# Side-chain swaps in a nanobody against a PIN domain protein

A phenylalanine on a helix of the target, a PIN domain protein from Spirochaetota, offers its ring to both CDR1 and CDR2 of the starting nanobody. All structures and binding changes described here are computational predictions rather than observations.

Target: MSFEIESKLLIQEQIKKGYFNLVWSFILDFENEENPYEDIKESVKNWKKISKEFVQPEDVIRIKANELRKKYGFGAKDSLHISCALYSQCDYLLTTDKKMIKKGLSLNHIKILNPIQFVAQMEEENDQ

Starting nanobody: EVQLVESGGGLVQAGGSLRLSCVASGITFGGDFMAWYRQPPGNERDWVATILGGFTYYADSVKGRFTVSRDNAKNTLYLQMNSLEPEDTATYYCWDFDYDIWGQGTLVTVSS

Modelled complex:
């Protein structure tokens, strides 16, 4: 089992125990629908089931996403993910997209990390 | 070149139904992500409904009364509006995500 899979399982358990609030969104639904592998689709649906909030495609989401595209050069779908996370005041956006993580270093109000990086940071904060 | 044209608006009594259409021209639909918005007189534009792949999403104010659907063969997005209320009076706009374009709108007036 890879470190990424183990990190995702740990994060999922922490959400179930109430230590983190997971926010789900319409753009996550769309990306999961595009996945051709049914067992992965079902695994992703388990994440949605444990979420505390669902972000709908309200106009404020569209407006902010367009700003992110123009100002920071994010791709169209990435800008929607970030816009949804900002709308819900998320502390973190978790992704395996290395380009998104790198571009996200310029943002001040959200940290864009992969699950392994997130678990490592979570352990540092717990040791404080 | 790429245009969205809304139609189907008009005057309807409260409790009535109306079906709006949005036809894309100059391309096949840009993607799986399209939406309906509305602008009530003197107010800001509000989100109404979204179709995204196989998913549909609705504003709380229209949920259960409105249905968004798509006919890819006709290159057309629909909004079925049932149980219309005077508060639904607005100019309704179609929007396509990939091209970030809007139609010119179609006026819906719901009389009491």
């Amino acid at each position: 089992m890879s470190f990424e899979i183990e990190s995702k399982l740990l994060i999922q358990e922490q959400i179930k125990k109430g230590y983190f609030n997971l926010v789900w969104s319409f753009i996550l639904d769309f990306e999961n629908e595009e996945n051709p592998y049914e067992d992965i689709k079902e695994s992703v649906k388990n994440w949605k089931k444990i979420s505390k909030e669902f972000v709908q495609p309200e106009d404020v989401i569209r407006i902010k996403a367009n700003e992110l595209r123009k100002k920071y050069g994010f791709g169209a779908k990435d800008s929607l993910h970030i816009s949804c996370a900002l709308y819900s005041q998320c502390d973190y956006l978790l992704t395996t997209d290395k380009k998104m993580i790198k571009k996200g270093l310029s943002l001040n109000h959200i940290k864009i990390l992969n699950p392994i990086q997130f678990v490592a940071q979570m352990e540092e904060e717990n040791d404080q | 070149e790429v245009q969205l044209v809304e139609s189907g608006g008009g005057l309807v009594q409260a409790g009535g139904s109306l079906r709006l259409s949005c036809v894309a021209s100059g391309i096949t639909f840009g993607g799986d992500f399209m939406a309906w918005y509305r602008q009530p007189p003197g107010n800001e534009r509000d989100w109404v409904a979204t179709i995204l792949g196989g998913f549909t999403y609705y504003a709380d104010s229209v949920k259960g009364r409105f249905t968004v659907s798509r006919d890819n063969a006709k290159n057309t997005l629909y909004l079925q509006m049932n149980s219309l209320e005077p508060e639904d009076t607005a100019t309704y706009y179609c929007w396509d995500f990939d091209y970030d374009i809007w139609g010119q709108g179609t006026l819906v007036t719901v009389s009491s």

Numbering runs sequentially along each chain, not by an antibody scheme. That phenylalanine is target F26, and the site also includes nonpolar F30, P57, A76 and L80, acidic D29 and E33, and basic R69 and K70. Each mutant is made from and compared with the incumbent, the best design so far.

## G53S and Y57W

The CDR2 mutant G53S/Y57W ranks far worse. In the incumbent, binder Y57 lies against target F26, F54 and P57 and hydrogen-bonds to D29, while binder G53 grazes target F30 and E33. The mutant cannot be placed reliably on the target. Either larger side chain might crowd the interface.

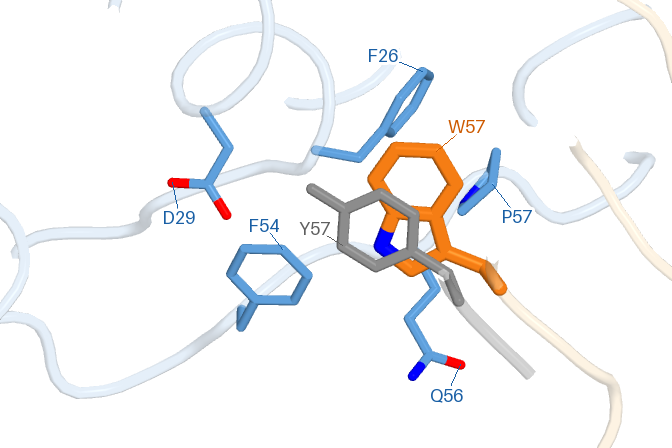
Binder Y57W, with the old side chain gray, the new one orange, and target F26, D29, F54, Q56 and P57 blue. Dashes in these pictures mark polar contacts in a single prediction; some don't hold up in repeat predictions, and the text doesn't count them.

## T50A and G54S

Swapping T50A and G54S in CDR2 is expected to hurt. Alanine still meets target P57, but binder position 54 loses its backbone hydrogen bond to target E33, as does binder Y58 to target Q56. New contacts with target I27, P57 and R69 apparently do not compensate.

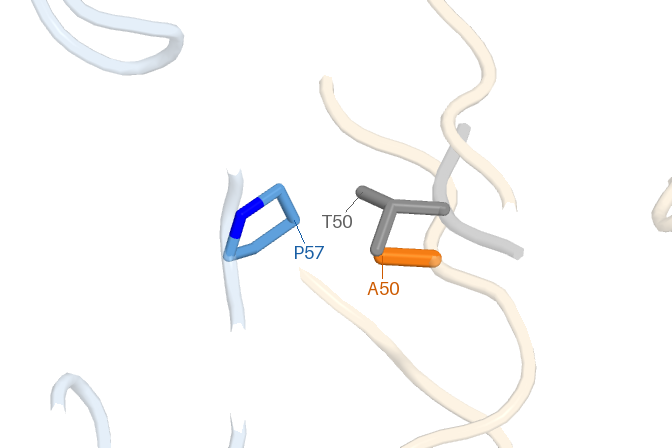
Binder T50A beside target P57.

## Y57V

With Y57V alone, predicted affinity falls sharply, and no dependable pose emerges. Valine is probably too short to span target F26, F54 and P57, and it has no hydroxyl to offer D29.

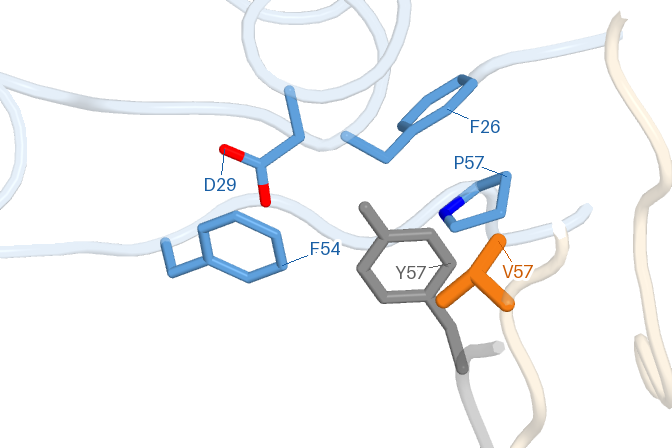
Binder Y57V with target F26, D29, F54 and P57.

## F33L and F55R

Combining F33L and F55R makes the modelled interaction much weaker. In the incumbent, CDR1 residue F33 rests on target F26 and L80, and CDR2 residue F55 on target D29 and E33. Arginine could in principle pair with those acids, but the mutant's placement is uncertain, so contacts cannot show which swap is responsible.

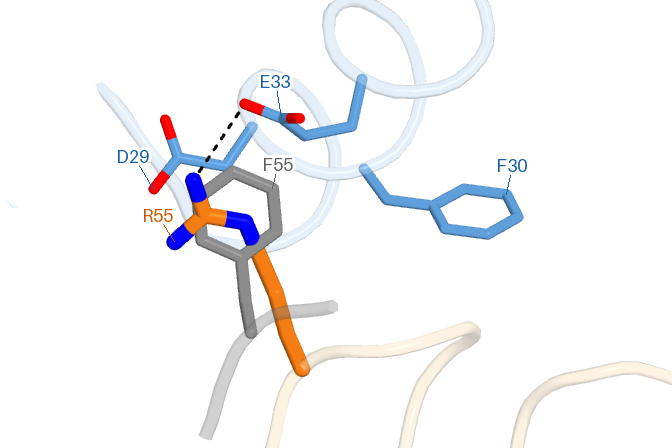
Binder F55R near target D29, F30 and E33.

## F33L and L52I

The F33L/L52I mutant ranks better and becomes the incumbent. Binder L33 only brushes target F26 and L80, and I52 in CDR2 keeps target F30 but leaves F26. Elsewhere, binder D32 gains a salt bridge to target K77, while binder Y37 and the F97 backbone gain hydrogen bonds to target D59 and R69, respectively. The reshaped pair may let the nanobody settle differently. Since L33 is tolerated here, F55R is the likelier cause of the preceding loss.

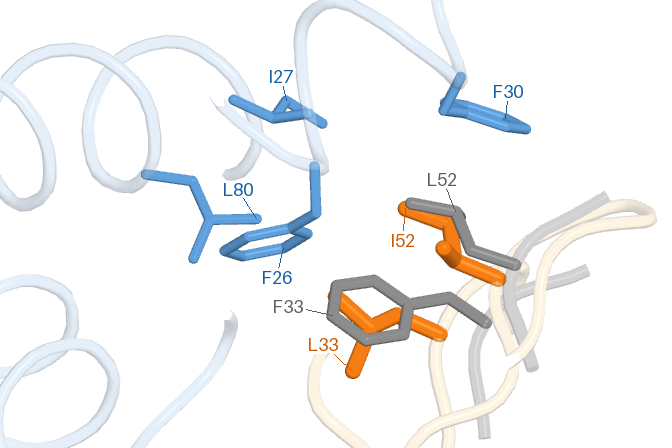
Binder L52I and F33L with target F26, I27, F30 and L80.

## F55K and Y57F

Together, F55K and Y57F are expected to hurt badly, and the model finds no reliable pose. Binder position 57 loses the hydroxyl that bonds to target D29, while a flexible, charged lysine replaces the ring lying over target D29, F30 and E33. Either could account for the result.

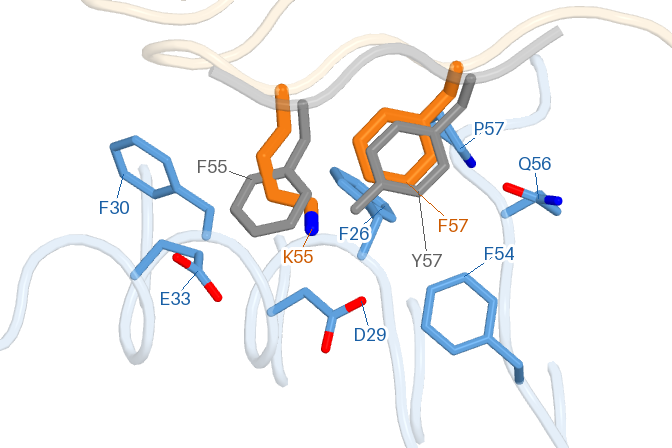
Binder Y57F and F55K among target F26, D29, F30, E33, F54 and P57.

## D32N

The CDR1 swap D32N leaves predicted affinity about level and is not kept. Aspartate touches target F30 and pairs with K77, whereas asparagine makes no lasting contact. That salt bridge therefore seems to contribute little.

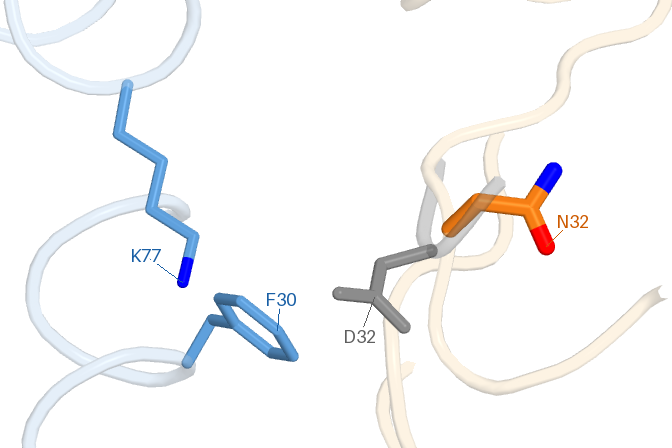
Binder D32N with target F30 and K77.

## G54S

On its own, G54S ranks about the same, so the incumbent stays. Binder G54 has no stable contact in this background, and serine hydrogen-bonds to target E33 through backbone and side chain. The gain may be offset as binder D32 loses its salt bridge to target K77 and binder Y37 its packing against target R62.

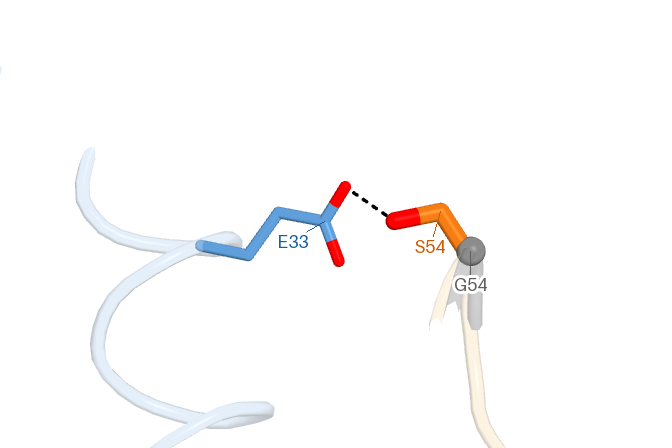
Binder G54S beside target E33.

## L33V

Predicted affinity falls steeply with L33V. The binder's leucine lightly touches target F26 and L80, while valine reaches only L80. So small a contact change hardly explains the drop, although valine's branching near the backbone might disturb CDR1.

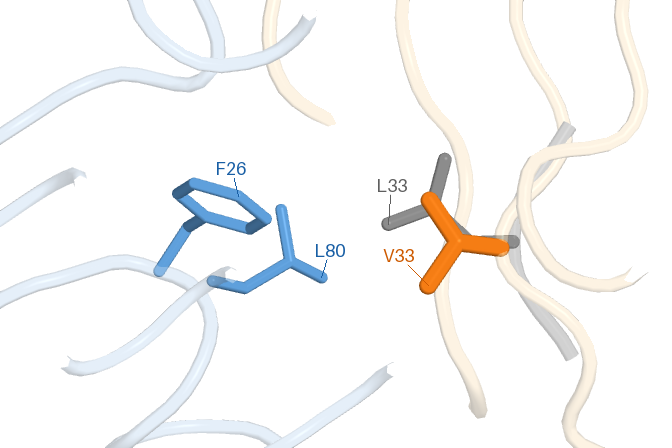
Binder L33V with target F26 and L80.

## F29L and F97Y

With F29L and F97Y, the modelled interaction gets stronger, and both swaps are carried forward. In CDR3, Y97 preserves the packing against target A65, R69, A76 and L80 and the backbone hydrogen bond to R69, and adds a hydrogen bond to the A76 backbone. Binder D32 loses touch with target F30 and K77. The new hydroxyl is a plausible cause of the gain, but F29L in CDR1, which has no steady target contact before or after, could act indirectly.

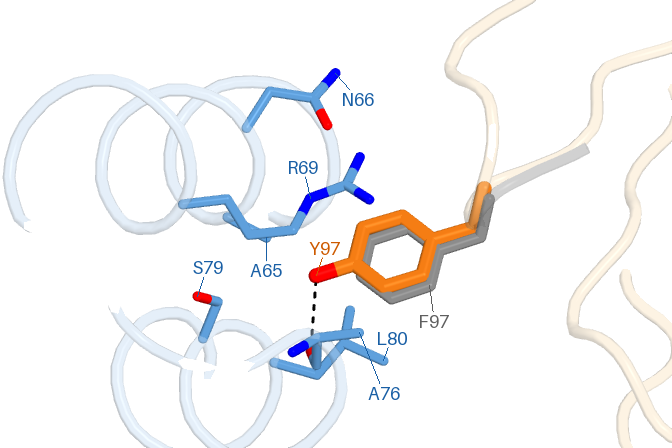
Binder F97Y among target A65, N66, R69, A76, S79 and L80.

## G53D and D100P

The G53D/D100P mutant ranks far worse and has no trustworthy pose. In the incumbent, CDR3 residue D100 hydrogen-bonds to target N66 and forms a salt bridge with K70, neither of which a proline side chain can do. Aspartate at binder position 53 also adds bulk and charge near target F30. The two effects cannot be separated.

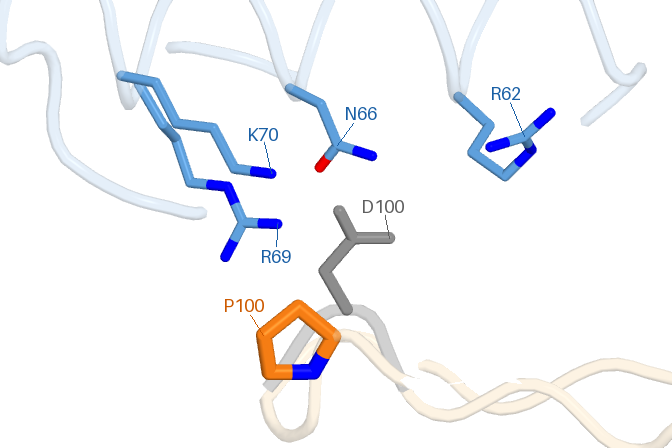
Binder D100P, laid onto the incumbent's pose, with target R62, N66, R69 and K70.

## F55L

Predicted affinity rises with F55L, which joins the incumbent. Leucine lies against target D29, F30 and E33 just as phenylalanine does, so the contacts do not explain the gain. A smaller aliphatic group may simply fit this helix face more comfortably.

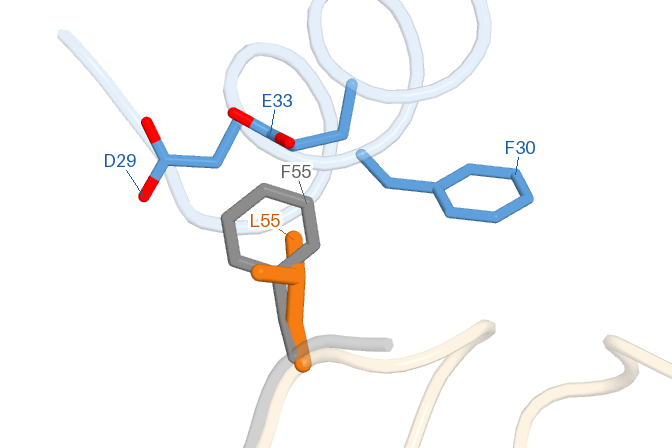
Binder F55L against target D29, F30 and E33.

## L55A and Y97I

Pairing L55A with Y97I weakens the modelled interaction greatly and leaves the pose unresolved. Alanine offers little surface to target D29, F30 and E33, and isoleucine lacks the ring and hydroxyl that engage target A76 and its neighbours. Both losses may contribute.

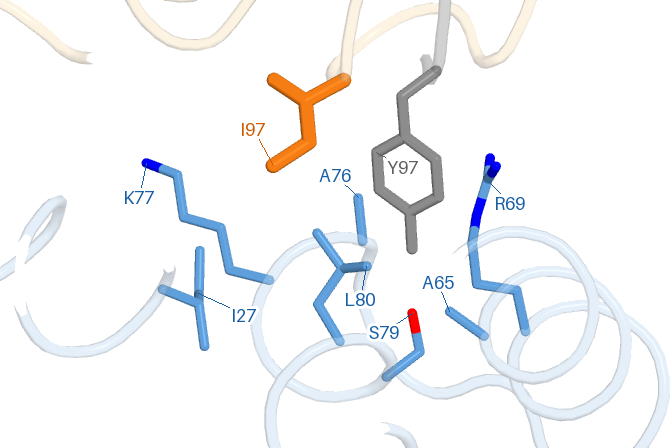
Binder Y97I with target I27, A65, R69, A76, K77, S79 and L80.

## I52L and Y97F

Restoring two starting residues through I52L and Y97F is expected to hurt. Binder L52 regains target F26, but binder L33 no longer packs against target L80, and binder F97 cannot hydrogen-bond to the target A76 backbone. The result fits a useful role for the tyrosine hydroxyl without isolating it.

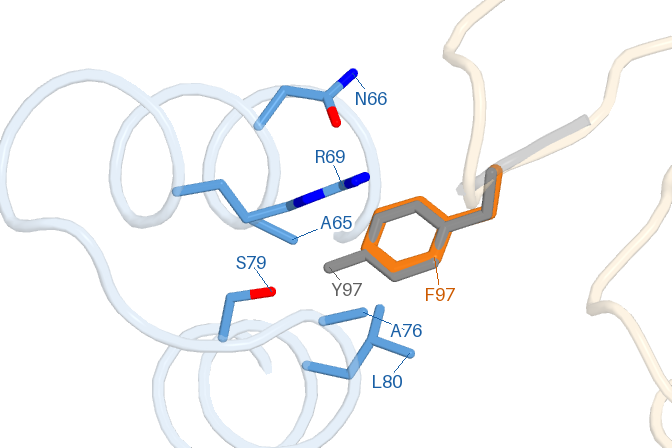
Binder Y97F among target A65, N66, R69, A76, S79 and L80.

## Y97D

The single swap Y97D ranks worse. Aspartate forms a salt bridge with target R69 but gives up the tyrosine's packing and hydrogen bonds. Binder I52 picks up target F26, while binder L33 loses its packing on target F26 and L80, and binder Y37 its hydrogen bond to target D59. A charge pair appears to be a poor substitute for filling this largely nonpolar patch.

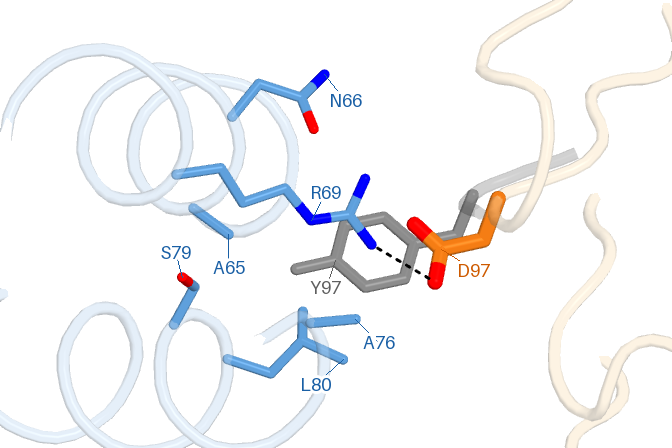
Binder Y97D with target A65, N66, R69, A76, S79 and L80.

## Y57I and D100E

With Y57I and D100E, predicted affinity falls a long way, and the binder's position becomes uncertain. Glutamate retains the charge that pairs with target K70, whereas isoleucine removes both ring and hydroxyl from binder position 57. By analogy with Y57V, Y57I is the likelier cause.

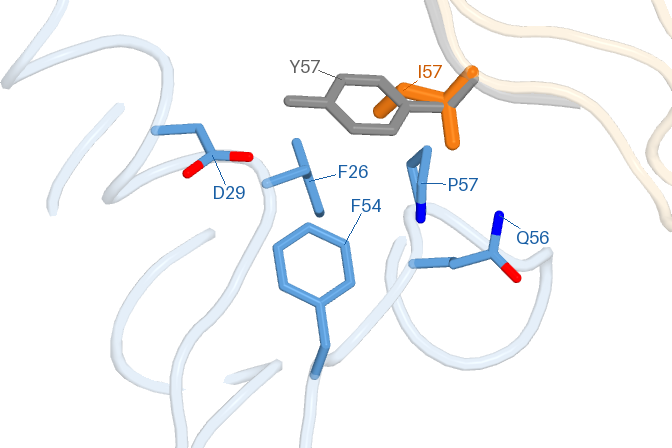
Binder Y57I, laid onto the incumbent's pose, with target F26, D29, F54, Q56 and P57.

## L55M and D100E

The modelled interaction gets weaker with L55M and D100E. Binder M55 keeps target D29 and E33 but loses F30. Binder E100 forms salt bridges with target R69 and K70 and leans on R69, yet drops the hydrogen bond to N66. The added charge pairing seems not to repay these losses, though neither swap is tested alone.

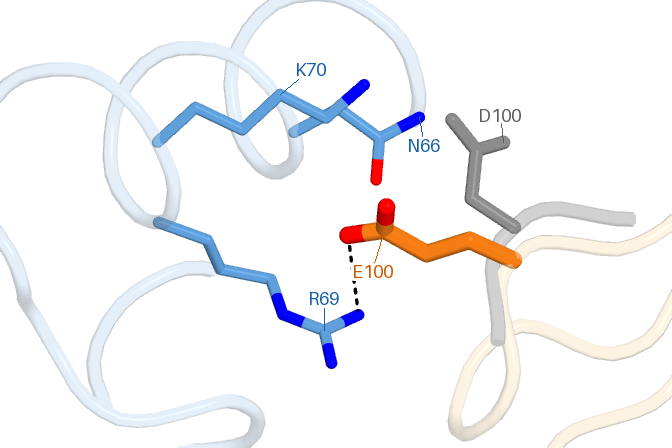
Binder D100E near target N66, R69 and K70.

## The resulting design

The best design carries F29L, F33L, L52I, F55L and F97Y. It ranks far better than the start, and its interface is predicted with confidence.

Final nanobody: EVQLVESGGGLVQAGGSLRLSCVASGITLGGDLMAWYRQPPGNERDWVATIIGGLTYYADSVKGRFTVSRDNAKNTLYLQMNSLEPEDTATYYCWDYDYDIWGQGTLVTVSS

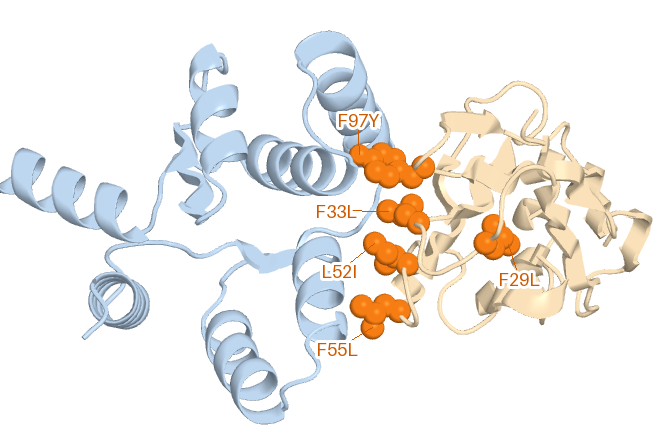
The whole final complex, with the target pale blue, the binder pale orange and side chains that differ from the start as orange spheres.

## What this target wants from a binder

The predictions favor two tyrosines that combine packing with a hydrogen bond. Binder Y57 covers target F26, F54 and P57 and bonds to D29, and every mutant lacking it ranks far worse. Binder Y97 lies against target A65, R69, A76 and L80 and bonds to the A76 backbone.

Medium-sized aliphatic side chains are favored around target F26, F30 and L80, namely leucine at binder position 33 together with isoleucine at 52, and leucine at 55. Binder D100 suits target N66 and K70. Binder Y37, W47, Y58, W95 and W102 meet target Q56 to D59 and R62, but are never varied.

The predictions argue against valine at binder position 33 or 57 and aspartate at 97. Mutants that replace binder G53 or D100, or put a basic residue, alanine or methionine at 55, also rank lower, though always alongside another swap. Overall, the model favors polar contacts that come with intact packing over salt bridges gained at its expense.